# A nanobody against the KEOPS Pcc1-like subunit

Our starting design is a 125-residue nanobody that sits across a strand and a helix of its target, the KEOPS complex Pcc1-like subunit from Thermoplasmata. Every structure and binding verdict here is a prediction from modelling, not a measurement.

Target sequence: MNTFTKKIVLTISFDSEKQSCIIAGSLKPEMQKDIPHVKIVLKQNKEKIILEFSAMQTNVLRAAINSYVRWIETAYSINCI

Starting nanobody: QVQLQESGGGTVQPGGSLKLSCSAAPERISSFAIVGWFRQAPGQEREFVAGINKKGSITYYADSVKGRFTISRDNAMNAVYLQMNSVKAEDTAVYYCAADDDSLLGFEEEDYAYWGQGTQVTVSS

Co-folded model of the target and the binder:
Amino acid sequence: MNTFTKKIVLTISFDSEKQSCIIAGSLKPEMQKDIPHVKIVLKQNKEKIILEFSAMQTNVLRAAINSYVRWIETAYSINCI
Amino acid sequence: QVQLQESGGGTVQPGGSLKLSCSAAPERISSFAIVGWFRQAPGQEREFVAGINKKGSITYYADSVKGRFTISRDNAMNAVYLQMNSVKAEDTAVYYCAADDDSLLGFEEEDYAYWGQGTQVTVSS
């Protein structure tokens, strides 16, 4: 019996590399929290943040992705004031 | 009342490129919180391909298409696009556009409230 790992790759584009660095820095403490059954990898490339999510179950994957996206949108709104 | 319409499907050779588009009426496609592409090959379940948020700042892809397909939006043209490059035989499927008013992201069918009729993409030599 084979179990497939679901993997989703998010690319988040910011207006500048400086903004991307600020948001990535804010994400790193959240990523140190142990989230059961999901693996999250952050990569940074200039004005972009790339997040790779891997999980065995789609509902776990969706919850983790939504949590991170909401966090990023909040952080972005604060930095644009 | 919302209707999504796909276009741009057809036959393409392996290694080739094809650009799909999705529009909406009476609402503009840009008004939705998320827009995504799914595909269904014969005898297979419909699977997620790519998605984009309202601002266009977040794009996301199934692992099987990353690096080959690009989702984008053009608000002036009232369209969301799926650029398919380096296509393979396994990309042969009916491609569906989907949208939702209120989701943050979506990569499952139940995440999307509105669906198009689908457009056939056939990769053949």

Numbering runs sequentially along each chain, without an antibody scheme. In and just beyond CDR2, binder residues S57, T59 and Y61 pair backbone to backbone with target S13, T11 and V9, as neighbouring strands do in a sheet. In CDR3, L105 and F107 cover hydrophobic surface around target I65, while E108 and D111 form salt bridges with target R62.

Each step makes replacements in the incumbent, the best design so far, and is judged against it.

## The groove between strand and helix

Does S57T/I58F improve, impair or maintain binding? It likely improves it, and the variant becomes the incumbent.

Binder I58 rests against target L10, I12 and V69. Phenylalanine keeps those partners and reaches I72 and E73 on the target helix, while binder T57 retains the backbone bond to target S13. Fuller packing of the groove is a plausible explanation, though the replacements arrive together and we cannot divide the credit.

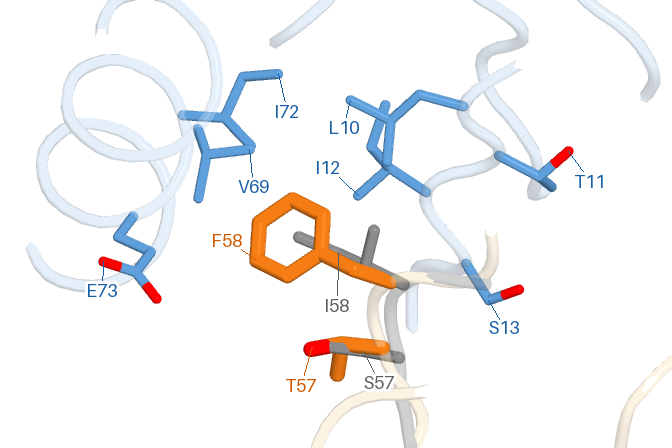
S57T/I58F beside target L10, I12, S13, V69, I72 and E73, with old side chains gray, new ones orange and target residues blue. Dashes in these pictures mark polar contacts in a single prediction; the discussion ignores those that don't recur across predictions.

## CDR3 and the helix face

For binding to the target, is F107Y/E108S an upgrade or a downgrade? A predicted downgrade, so the incumbent stays.

Tyrosine at 107 hydrogen-bonds to the backbone of target R62 but gives up target L61. Serine at 108 trades packing against target T58 for a hydrogen bond to R62, and binder L104 loses target N66. New hydrogen bonds need not repay lost packing, since polar groups must shed water to make them.

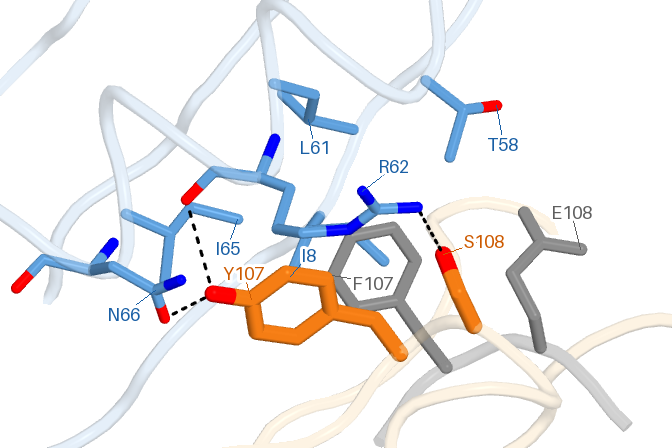
F107Y/E108S with target I8, T58, L61, R62, I65 and N66.

Can you tell me whether binding gets worse or better with L105D/E108K? Far worse, by prediction, and we keep the incumbent.

Before the change, binder L105 lies against target I65 and V69, and binder E108 against target T58. The variant has no reliable placement, so we cannot read new contacts. Chemistry suggests two problems: a carboxylate on a hydrophobic patch, and a positive lysine near target R62.

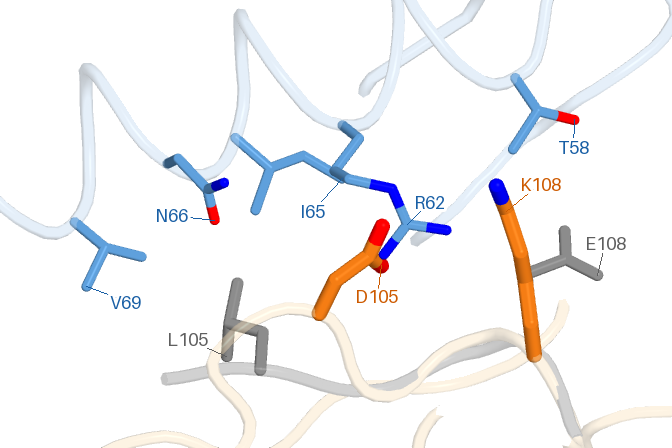
L105D/E108K laid onto the incumbent's pose, with target T58, R62, I65 and V69.

## The margins of the interface

What would you estimate T57N/L104S does to binding? It is predicted to improve it, and both replacements carry forward.

Binder N57 keeps the backbone bond to target S13. Binder L104 leans on target N66, V69 and R70, whereas serine only grazes N66. Elsewhere, binder Y60 picks up target I8 and binder L105 lets go of target V69. These contacts do not readily explain the gain, but a large hydrophobic residue at 104 appears dispensable.

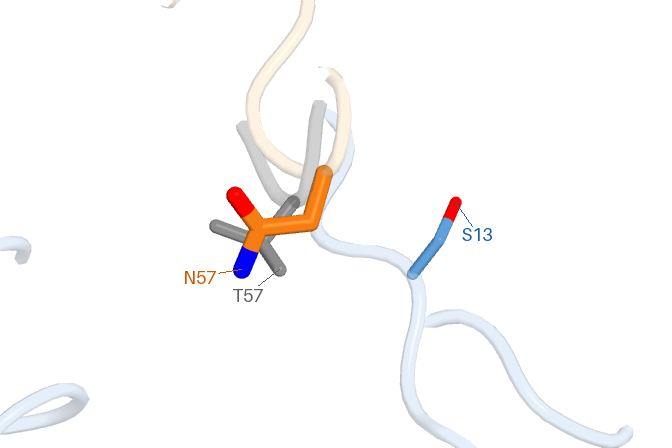
T57N next to target S13.

Is A33N/E108D a move up or down? Down, in the model, and it is set aside.

Position 33, in CDR1, has no lasting contact with the target in either form. Aspartate at 108 makes a salt bridge with target R62 but leaves target T58, and binder T59 gains a hydrogen bond to the backbone of target T11. The shorter acid may lack reach, or asparagine may disturb the nanobody itself.

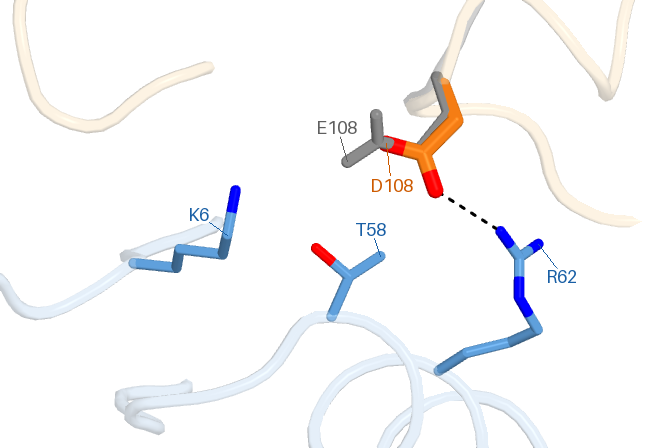
E108D with target K6, T58 and R62.

## The paired strands and their neighbours

Does binding get better or worse with T59I/D111A? Worse, most likely, so the incumbent holds.

Isoleucine at 59 preserves the backbone bond to target T11, but alanine at 111 removes a salt bridge to target R62. Binder Y60 also loses target I8, while binder D63 gains a backbone bond to target K7 and binder E108 settles against R62. The missing charge pair is a reasonable suspect, although it is not tested alone.

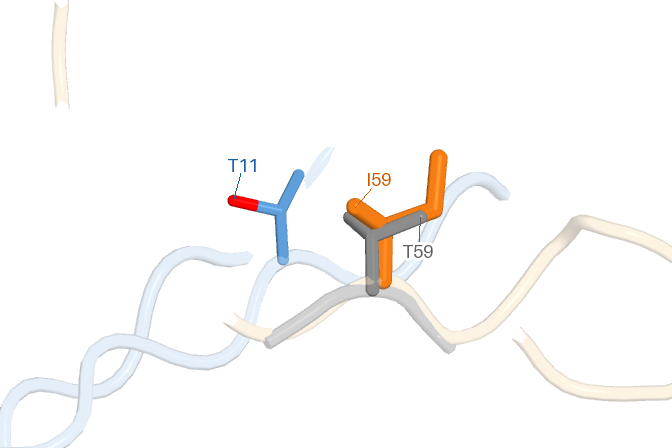
T59I opposite target T11.

Would you expect Y60E/E108L to improve, impair or maintain binding? It likely impairs it severely, and neither replacement is kept.

In the incumbent, Y60 covers target I8 and L10, and E108 touches target T58. The variant cannot be positioned with confidence. It puts a charge where the target is hydrophobic and removes one near target R62, so either replacement could be a mismatch.

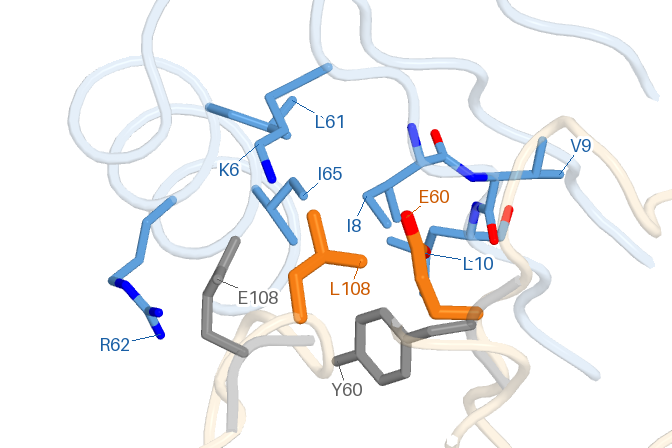
Y60E/E108L superimposed on the incumbent's pose, with target I8, L10, R62 and I65.

## The hydrophobic surface under CDR2 and CDR3

Upgrade or downgrade: which is F58R/L105W? A large predicted downgrade, leaving the incumbent in place.

Binder F58 occupies the groove lined by target L10, I12, V69 and E73, while binder L105 meets target R62 and I65. No dependable arrangement emerges for the variant. Despite the nearby acid, arginine would probably bury charge among nonpolar side chains, and tryptophan may crowd the helix.

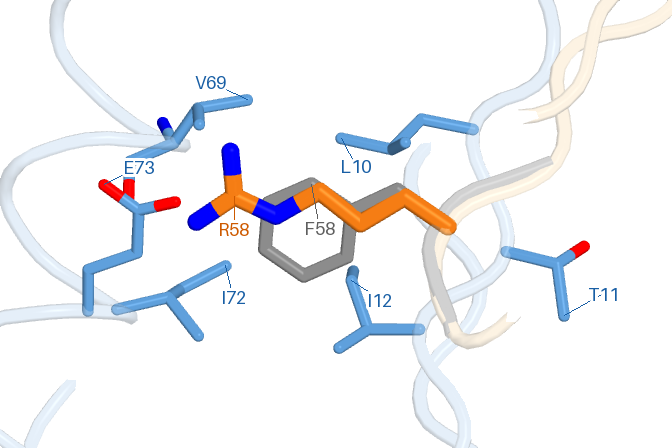
F58R laid onto the incumbent's pose, among target L10, I12, V69 and E73.

Tell me, is binding worse or better with F58W/F107V? Much worse, the model says, and we pass it over.

Tryptophan at 58 keeps the groove contacts and adds target I72. Valine at 107 holds target I8 and R62 but loses T58, L61 and I65. Binder Y60 leaves target I8, while binder D63 gains a backbone bond to target K7. Tryptophan may be too bulky, or valine too short.

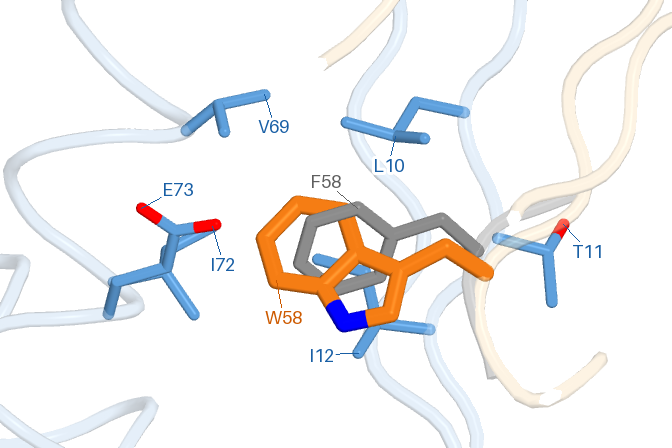
F58W among target L10, I12, V69, I72 and E73.

What is your estimate for T59A/F107L? It likely improves binding, and it becomes the incumbent.

Alanine at 59 keeps the backbone bond to target T11. Leucine at 107 retains target I8 and T58 while releasing L61, R62 and I65, and the backbone of binder L105 gains a hydrogen bond to target R62. Unlike valine, leucine still reaches T58, and it may let the loop settle more comfortably. Alanine could also contribute, but either way, less packing at one position can accompany a better prediction.

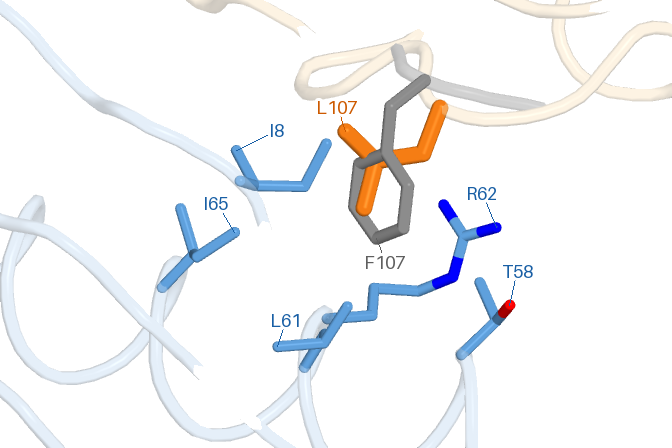
F107L with target I8, T58, L61, R62 and I65.

## The strand's end and the neighbouring helix

Would you call N57L/L105W an upgrade or a downgrade? A steep downgrade in predicted binding, so it is dropped.

Leucine at 57 keeps the backbone bond to target S13 and adds packing against I12. Tryptophan at 105 gains packing and a hydrogen bond with target N66, but its backbone bond to R62 disappears, and binder Y60 loses target I8 and I65. Perhaps the large ring gains its contacts by displacing its neighbours.

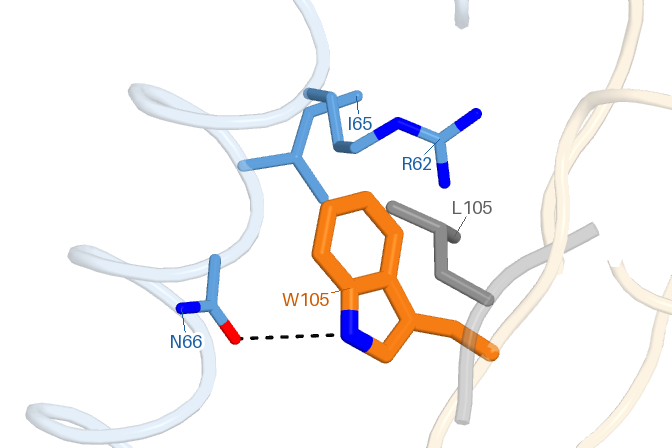
L105W against target R62, I65 and N66.

Which way does binding go with N57I/E108D? Far worse, most likely, and the incumbent remains.

Isoleucine preserves the backbone bond to target S13. In this incumbent, E108 both packs against and hydrogen-bonds to target T58 while pairing with R62, but aspartate keeps only the salt bridge. As with A33N/E108D, shortening the acid forfeits T58, which suggests that reach matters. The larger drop here may also involve isoleucine.

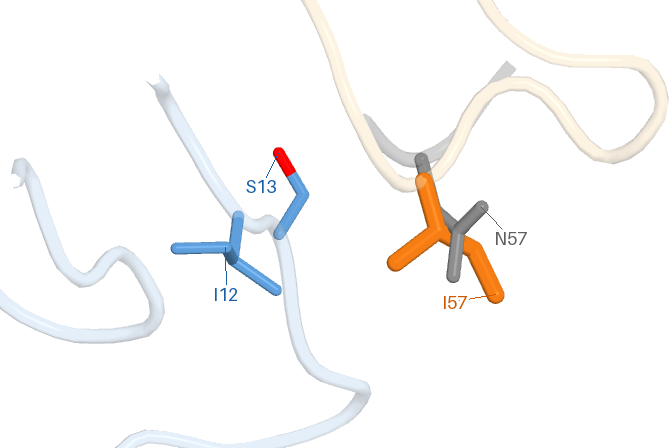
N57I beside target I12 and S13.

Does F58V/L105W help binding, harm it or leave it alone? It is expected to harm it greatly, and is not adopted.

Valine at 58 touches target L10 and I12 but no longer spans the groove to V69 and E73. Tryptophan at 105 adds target N66 and V69, yet again the backbone bond to R62 goes and binder Y60 parts from target I8 and I65. Those recurring losses cast suspicion on tryptophan, though it never comes alone.

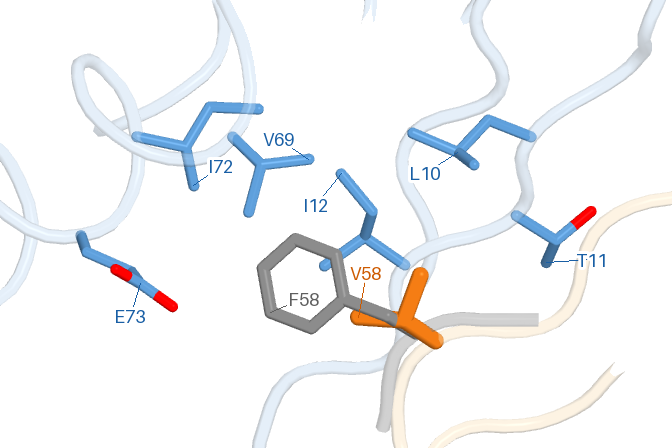
F58V with target L10, I12, V69 and E73.

For binding, is N57M/E108H a trade up or down? Neither: it is a predicted sideways move, and the incumbent stays.

Methionine at 57 keeps the backbone bond and reaches target I12, F14 and Y76. Histidine at 108 still lies against target T58 but no longer hydrogen-bonds to it, and a hydrogen bond replaces the salt bridge to R62. Binder L107 also loses target T58. Gains and losses may cancel, or both may be small.

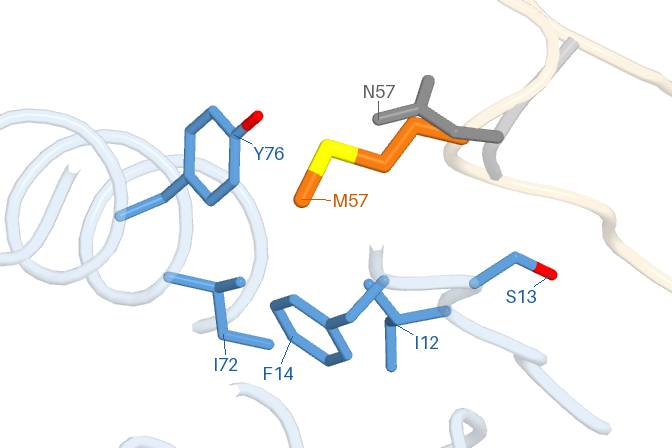
N57M near target I12, S13, F14 and Y76.

## The middle of the strand pairing

Can you say whether A59T/L105V makes binding worse or better? Worse, by prediction, so we leave it behind.

Restoring threonine at 59 keeps the backbone bond to target T11. Valine at 105 touches target I65 and N66 but loses both packing and the backbone bond with R62. That loss may outweigh a new backbone bond between binder D63 and target K7, though threonine could share the blame.

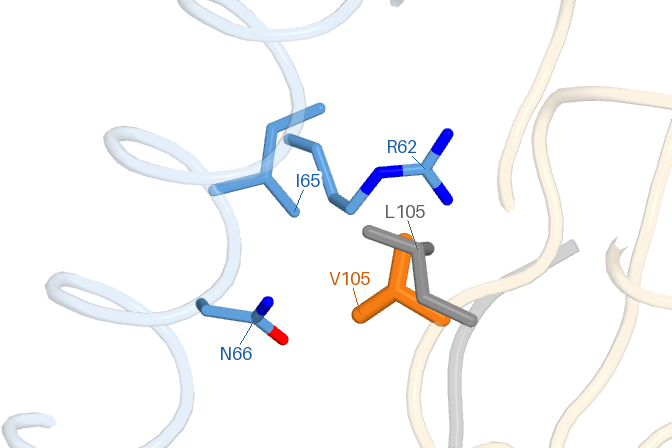
L105V with target R62, I65 and N66.

Should K55I/A59P improve, impair or maintain binding? It likely impairs it badly, and the incumbent is unchanged.

Binder K55 has no persistent target contact, while A59 pairs with the backbone of target T11. The variant's placement is too uncertain to interpret. Proline, however, lacks an amide hydrogen and constrains the backbone, so disrupted strand pairing is a natural inference.

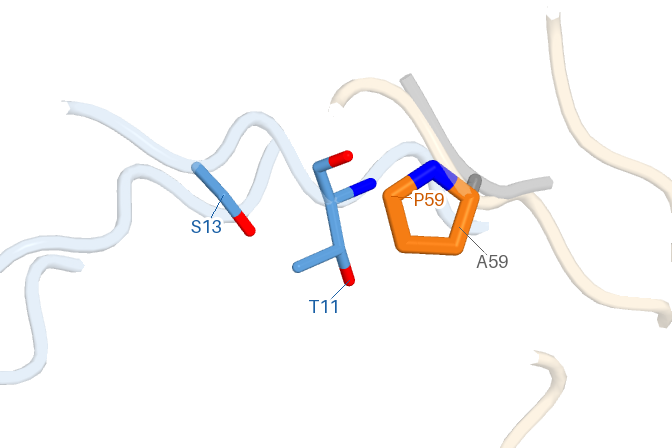
A59P overlaid on the incumbent's pose, with target T11 and S13.

## The whole interface

The best design overall is the incumbent established by T59A/F107L. It carries S57N/I58F/T59A/L104S/F107L relative to the start and is predicted to bind far better, with a confidently modelled interface.

Final nanobody: QVQLQESGGGTVQPGGSLKLSCSAAPERISSFAIVGWFRQAPGQEREFVAGINKKGNFAYYADSVKGRFTISRDNAMNAVYLQMNSVKAEDTAVYYCAADDDSSLGLEEEDYAYWGQGTQVTVSS

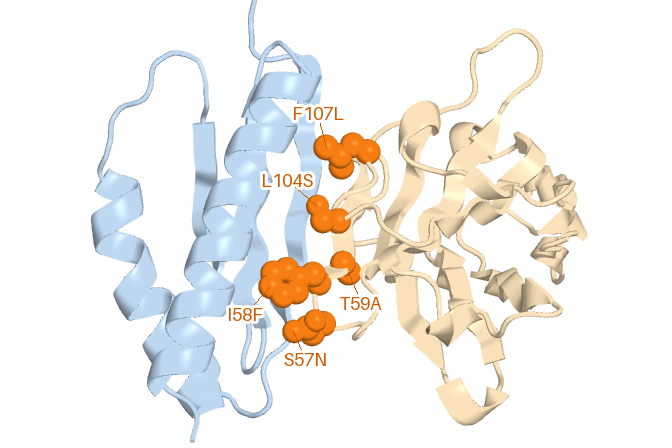
The final complex, with the target pale blue, the binder pale orange and side chains that differ from the start as orange spheres.

What, then, does this target want? Since replacements come in pairs, preferences at single positions remain inferences. The predictions favor intact backbone pairing from binder 57, 59 and 61 to target S13, T11 and V9, with asparagine at 57 and alanine at 59 serving well. They favor phenylalanine at binder 58 to span the groove, and tyrosine at 60 over target I8, L10 and I65. The framework adds support, with F48 against target I8 and K66 forming a salt bridge to target E52.

In CDR3, the predictions favor medium-sized hydrophobic leucines at 105 and 107, and accept a small polar residue at 104. They also favor acids at 108 and 111 facing target R62, with 108 long enough to reach target T58.

They argue against charges at binder 58, 60 and 105, proline at 59, tryptophan at 105, valine at 58, 105 or 107, and short side chains at 108.